Redesigning a minibinder against a Roadblock/LC7 family protein

An arginine stands near the end of the target's last helix, at a site that also takes in hydrophobic strands and several charged loops. The target is a Roadblock/LC7 family protein from Methanococcales, and the binder is a helical miniprotein of 91 residues. Every structure and outcome here is a computed prediction, not an experimental measurement.

Target sequence: MGNRDLSNLIKRAYLQSLKGEREGDREEEVEAIRETIKSAKKIVVATNNEKKFKVIKNIISEICDAEIKMIDLDTKVADLSRMPAIAKGLIALDVEDADLYIARGRLGVPGSGSMLVIMDSKGRILTASLSESSAIHKESLERRIEKEVKDALRRVGL

Starting binder: MHSFADALKRHGSLSDDQLSQLFKEMTEHVVKGVKHKVKEGEEGIEQAKRRAIEFLTALHRDIEALDFLDKNLKEQALKAVEEGIEEIRRL

In silico complex, binder last:
Amino acid sequence: MGNRDLSNLIKRAYLQSLKGEREGDREEEVEAIRETIKSAKKIVVATNNEKKFKVIKNIISEICDAEIKMIDLDTKVADLSRMPAIAKGLIALDVEDADLYIARGRLGVPGSGSMLVIMDSKGRILTASLSESSAIHKESLERRIEKEVKDALRRVGL
Amino acid sequence: MHSFADALKRHGSLSDDQLSQLFKEMTEHVVKGVKHKVKEGEEGIEQAKRRAIEFLTALHRDIEALDFLDKNLKEQALKAVEEGIEEIRRL
């Protein structure tokens, strides 16, 4: 939404941080994040796994009326990153036009679990969540992803 | 552009609390992974510790480079990473 003033709120928050006048997010800023998510019309999920995609789509569809698409990305380079989920999101942002990008990937240290991120069209991380390695907590992949998505949404009051 | 620092510098972030919390949680997950390996008596504990410390050291540098992050939240995140590194060293 070009009229949501998200960019203006970010500029204000940045200047406040430089002046030392800021301690965390203001309610208005968190509300802008919620509205950006709820008003999305097109969402791309950066996965080529239909099972993972369906879990994410089902939960996100309860929050907004967006067209939600899976995208087949060559993400092997992203696995070399310390932050594969973020790298996948940025690759998706570079190759597809959407309002939001949802990406998931392992942390770059074996046994440390996975991260899910939601990015806007400018690559800003709106929210994220982490899940434990399956070696530590034996849950199905579907349930782990469900918790990741719900935790990420809950973090911003959804 | 695929580095973590580049992603965070690209357009800034509205959610300073979320970034700070994310950095703390990442640290906790890395520490927990090494602790699990120690608890289970797995092979290669010293290599796992070295990899974890290298990751957290790089994360520390990335956080330091975030000019846009709220100063107090940046310091909290840096402290959490530093404590995580020390915790791993003691394992």

Each variant is built on the best design so far, called the parent, and compared with it. All changes are in the binder.

1. Per the model, Phe4→Leu probably leaves affinity for the target about where it was. In the binder's first helix, Phe4 lies against the target's Met83 and Ile86. The smaller leucine keeps Met83 but no longer reaches Ile86. Staying hydrophobic may be enough to match the parent, which remains the starting design.

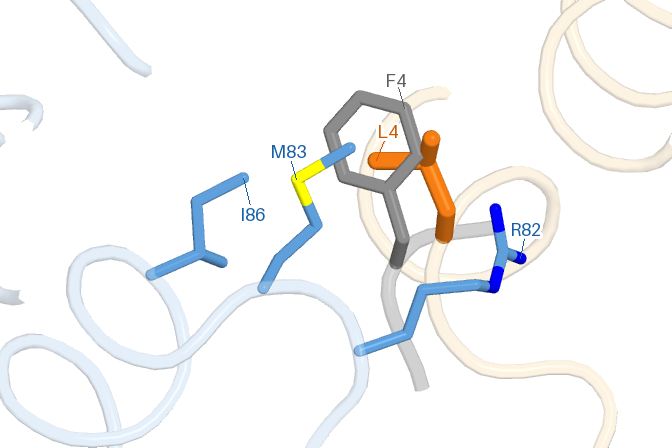
Phe4→Leu beside the target's Arg82, Met83 and Ile86, with the old side chain gray, the new one orange and target residues blue. The close-ups each come from a single predicted structure, whose polar contacts are dashed; the discussion ignores those that don't recur across predictions.

2. The variant carrying His11→Asp and Asp17→Ser is predicted to associate about as readily as the parent. In the first helix, Asp11 still touches the target's Arg124 but loses histidine's hydrogen bond to the Lys122 backbone. In the second, Ser17 hydrogen-bonds to the target's Asp25 without placing a negative charge next to it. A loss and a gain may cancel, or neither may matter much. Neither change is kept.

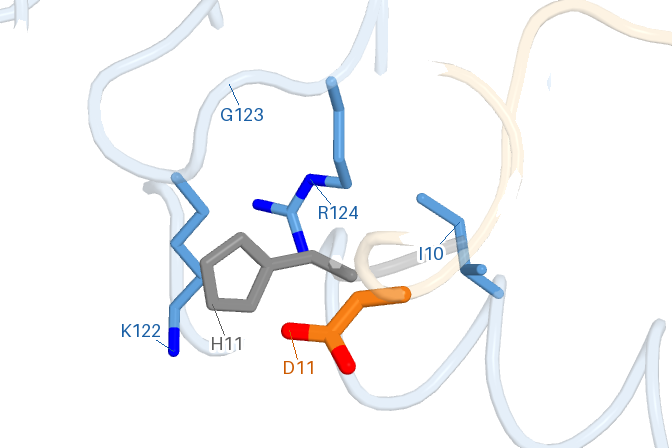
His11→Asp with the target's Ile10, Lys122, Gly123 and Arg124.

3. The Glu25→Trp change seems to hurt predicted binding badly. From the second helix, the parent's Glu25 forms a salt bridge with the target's Arg155, the arginine of that last helix. With tryptophan, the model cannot place the binder reliably, so there are no new contacts to read. The lost charge, the added bulk or both could be responsible. Glu25 stays.

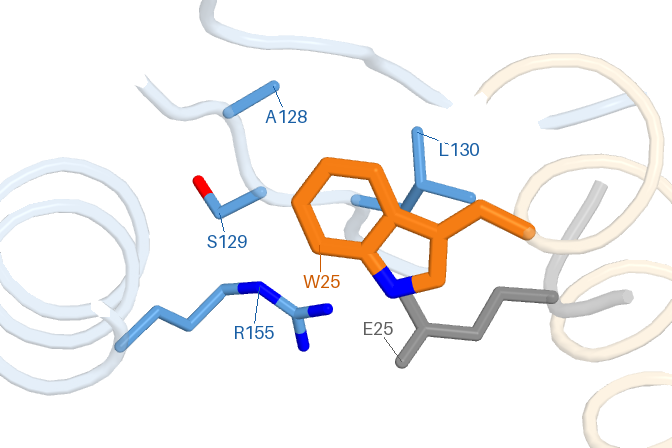
Glu25→Trp with the target's Ala128, Ser129, Leu130 and Arg155.

4. For the variant with Phe4→Arg and Leu69→Glu, computed affinity declines steeply. Arg4 finds no lasting partner where phenylalanine met the target's Met83 and Ile86. Loop residue 69, which only grazed the target's Ser17, now rests against its Tyr14. The binder shifts, and its Asp16 loses both a salt bridge to the target's Arg22 and a backbone hydrogen bond to Asp25. A charge facing a hydrophobic patch is a plausible cause, but the changes cannot be judged separately. Both are dropped.

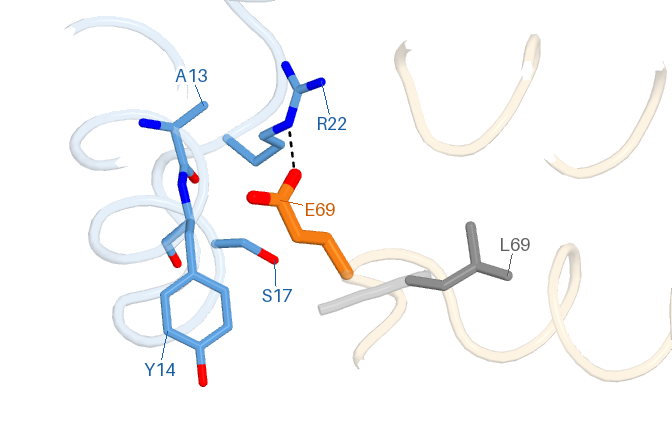
Leu69→Glu with the target's Ala13, Tyr14, Ser17 and Arg22, the old binder superimposed on the new pose.

5. In the calculation, Leu73→Ile appears to be neutral for binding. This residue in the fourth helix only brushes the target's Gly24, before and after. Exchanging similar side chains at the fringe of the interface gives the target little to respond to, and the parent stands.

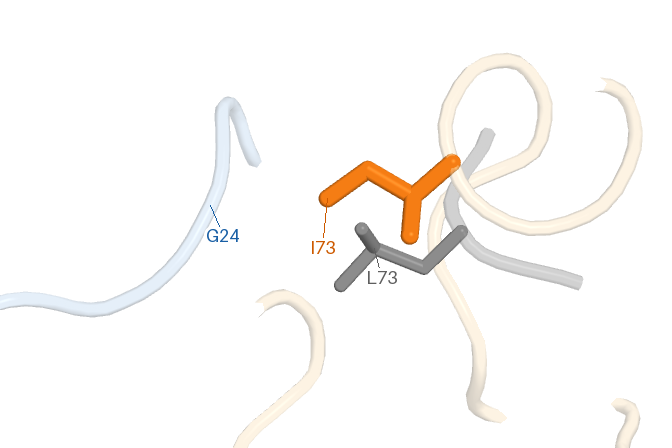
Leu73→Ile near the target's Gly24.

6. With Leu14→Tyr in place, modelled binding is about the same as for the parent. The leucine, in the loop after the first helix, has no consistent contact with the target. Tyrosine reaches the target's Leu6, Ile10, Ile33 and Leu126 and hydrogen-bonds to Asp120 and Arg124. The contacts do not explain why this brings no benefit, a reminder that a fuller interface need not be a better one. Leucine is retained.

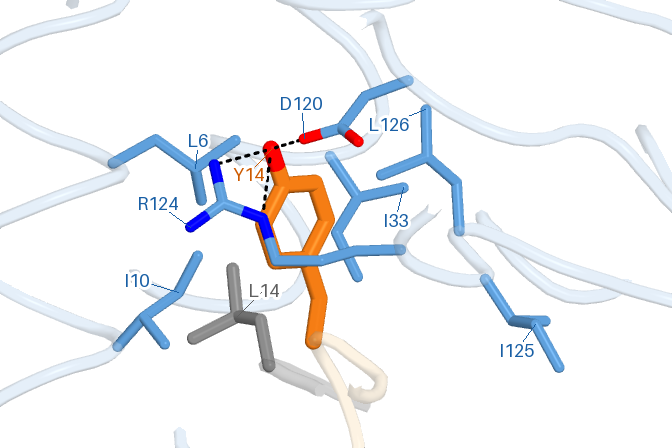
Leu14→Tyr among the target's Leu6, Ile10, Ile33, Asp120, Arg124, Ile125 and Leu126.

7. According to the model, Ala7→Tyr together with Asp17→Asn probably boosts affinity. Ala7, in the first helix, scarcely reaches the target. Tyrosine spreads across the target's Ile86, Leu90, Met119 and Ile125 and hydrogen-bonds to the Gly123 backbone, which suits a ring with a polar tip. Asn17 keeps a backbone hydrogen bond to the target's Asp25 while removing the like-charge pairing. Both look favorable, but neither is tested alone, so the credit belongs to the pair. This variant becomes the parent.

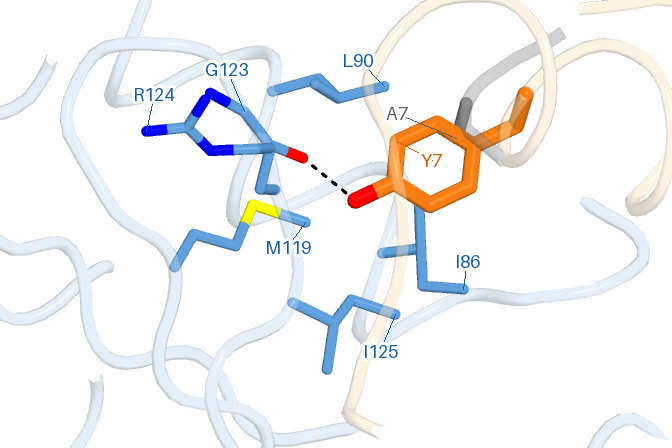
Ala7→Tyr with the target's Ile86, Leu90, Met119, Gly123, Arg124 and Ile125.

8. The variant combining Phe55→Ser and Phe68→Asn is expected to associate far less readily than the parent. Phe55, in the third helix, covers the target's Met83 and the loop from Leu107 to Val109, while Phe68, in a binder loop, leans on the target's Tyr14. With small polar residues at both positions, no trustworthy complex emerges. Lost hydrophobic contact is a likely reason, though either ring could be the one that matters. Both phenylalanines stay.

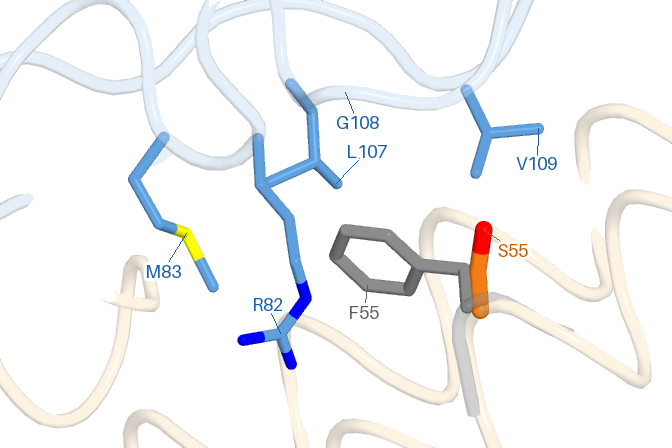
Phe55→Ser with the target's Arg82, Met83, Leu107, Gly108 and Val109, the variant superimposed on the earlier design's pose.

9. The Leu14→Asp change seems to hurt binding in the prediction. In this parent, Leu14 just skims the target's Ile125. Aspartate gains a salt bridge with the target's Arg124, but sits close to the negative Asp120 and among the hydrophobic Leu6, Ile10, Ile33 and Leu126. Since uncharged tyrosine is tolerated in much the same place, repulsion and the cost of shielding a charge from water probably outweigh the bridge. The change is discarded.

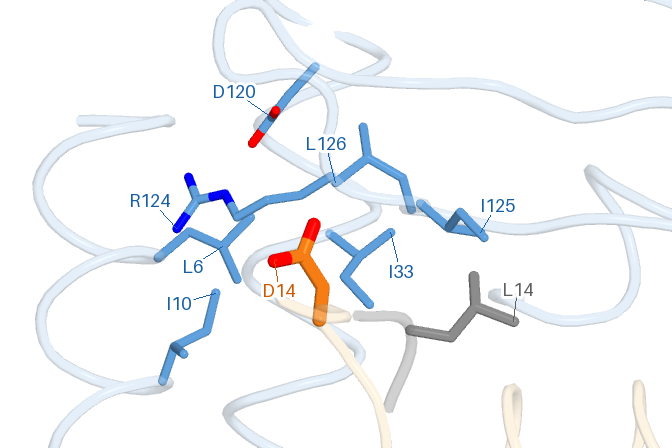
Leu14→Asp among the target's Leu6, Ile10, Ile33, Asp120, Arg124, Ile125 and Leu126.

10. For the Glu25→Tyr variant, predicted affinity falls sharply. The parent's glutamate lies along the target's Leu130 and pairs with Arg155, whereas tyrosine, like tryptophan, leaves the binder without a dependable placement. Both replacements are large and uncharged, so they cannot tell us whether size or charge matters more. The glutamate is kept.

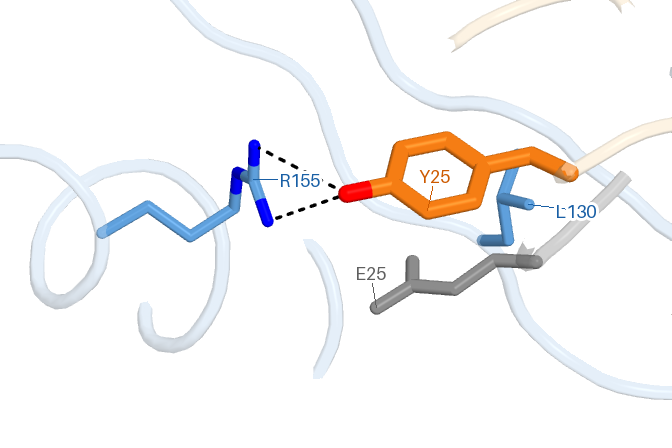
Glu25→Tyr with the target's Leu130 and Arg155.

11. In the model, Lys32→Arg appears to make no real difference to binding. Lys32, in the second helix, forms a salt bridge with the target's Glu132 and touches Ile136. Arginine preserves the bridge and gives up the Ile136 contact, suggesting that either positive residue serves here. The parent is unchanged.

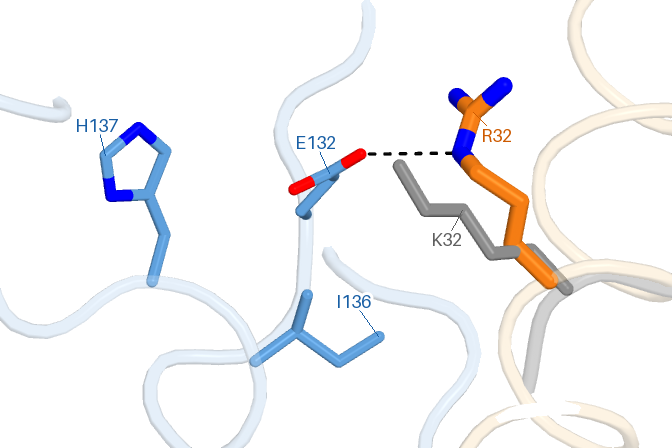
Lys32→Arg with the target's Glu132, Ile136 and His137.

12. With Phe4→Trp in place, computed binding is stronger than for the parent. Tryptophan keeps the target's Met83 and Ile86 and extends to Met115 and Ile125. Nearby, the binder's Tyr7 gains a hydrogen bond to the Ile125 backbone, and its Met26 trades the target's Met83 for Met115. Leucine only matches phenylalanine here, so the benefit may come from a ring large enough to reach the target's strands. This is the new parent.

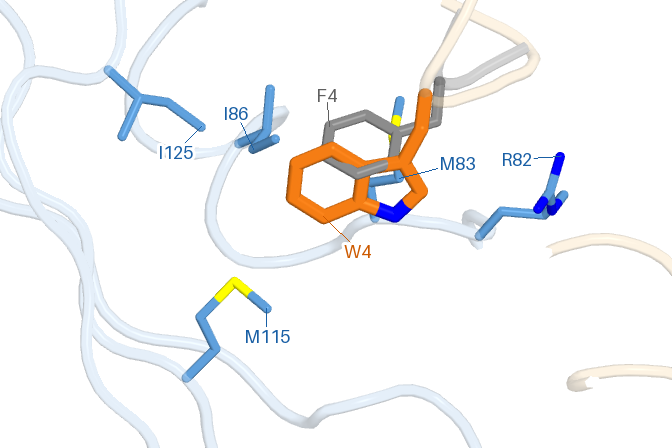
Phe4→Trp with the target's Arg82, Met83, Ile86, Met115 and Ile125.

13. Per the model, Leu14→Met probably has little effect on affinity. Where leucine makes glancing contact with the target's Ile125, the flexible methionine settles against Ile125 and Thr127. As with tyrosine, an uncharged replacement is accepted without reward, and it is not carried forward.

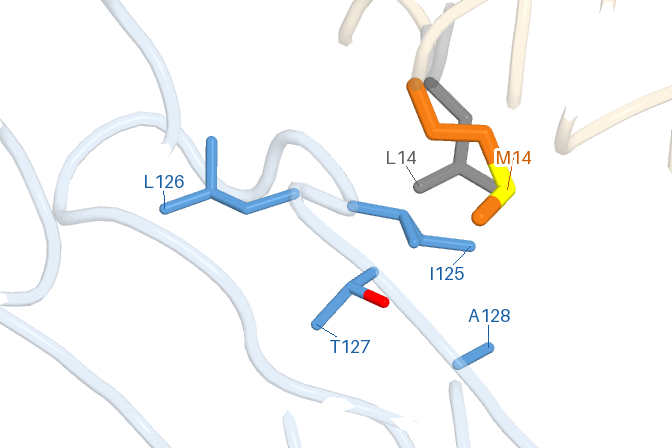
Leu14→Met beside the target's Ile125, Leu126, Thr127 and Ala128.

14. The Gln18→Leu variant is predicted to associate more readily than the parent. Early in the second helix, Gln18 hydrogen-bonds to the target's Thr127. Leucine gives up that bond and nestles against Ile125, Thr127 and Ala128. Covering this largely nonpolar strand is probably worth more than a hydrogen bond that water can also supply. The variant takes over as parent.

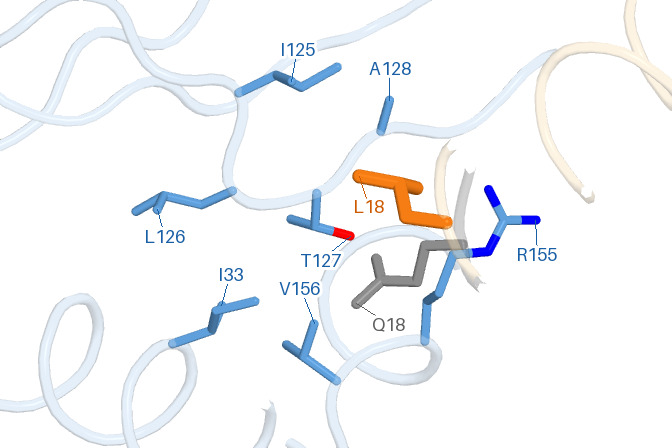
Gln18→Leu with the target's Ile33, Ile125 through Ala128, Arg155 and Val156.

15. The His29→Arg change seems to do nothing for predicted binding. His29, in the second helix, contacts the target's Leu130 and Glu132. Arginine keeps both, reaches Ser112 and adds a salt bridge with Glu132. That glutamate already pairs with the binder's Lys32, which may be why another positive partner adds little. Histidine stays.

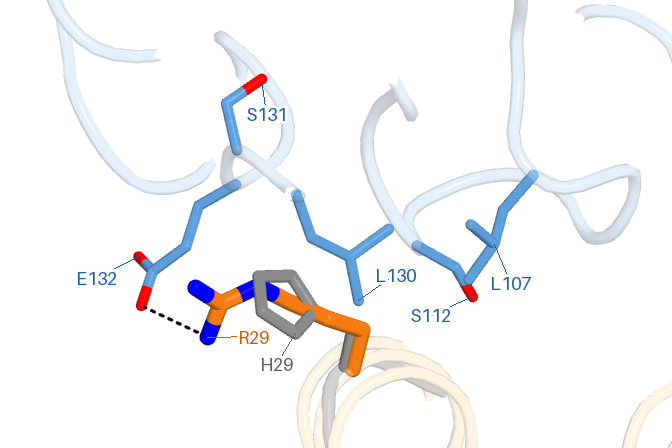
His29→Arg with the target's Leu107, Ser112, Leu130, Ser131 and Glu132.

The best design overall is variant 14, which carries Phe4→Trp, Ala7→Tyr, Asp17→Asn and Gln18→Leu. It is predicted to bind far better than the starting design, with a confidently modelled interface.

Final binder: MHSWADYLKRHGSLSDNLLSQLFKEMTEHVVKGVKHKVKEGEEGIEQAKRRAIEFLTALHRDIEALDFLDKNLKEQALKAVEEGIEEIRRL

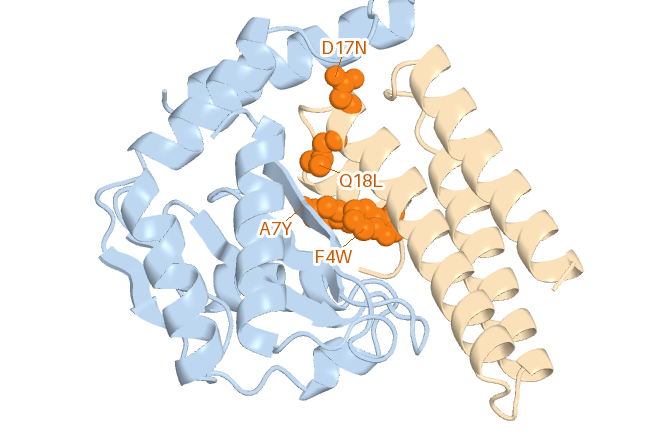
The final complex, with the target pale blue, the binder pale orange and side chains that differ from the start as orange spheres.

The predictions favor covering the target's hydrophobic surface from the binder's first two helices. Position 4 does best with tryptophan against the target's Met83, Ile86 and Met115, and position 18 with leucine along Ile125 to Ala128. Tyrosine at 7, facing the target's Ile86, Leu90 and Met119, is favored together with asparagine at 17, beside its Asp25.

Around this core, the predictions favor keeping glutamate at binder position 25 opposite the target's Arg155, and the phenylalanines at 55 and 68, tested only as a pair. Lysine or arginine serves at 32, opposite the target's Glu132. They argue against large aromatics at 25, aspartate at 14, and the combination of arginine at 4 with glutamate at 69. Extra contacts from positions 14 and 29 bring no predicted gain, so the better prospect is a well-fitted nonpolar side chain on the target's hydrophobic patch, with the existing salt bridges left intact.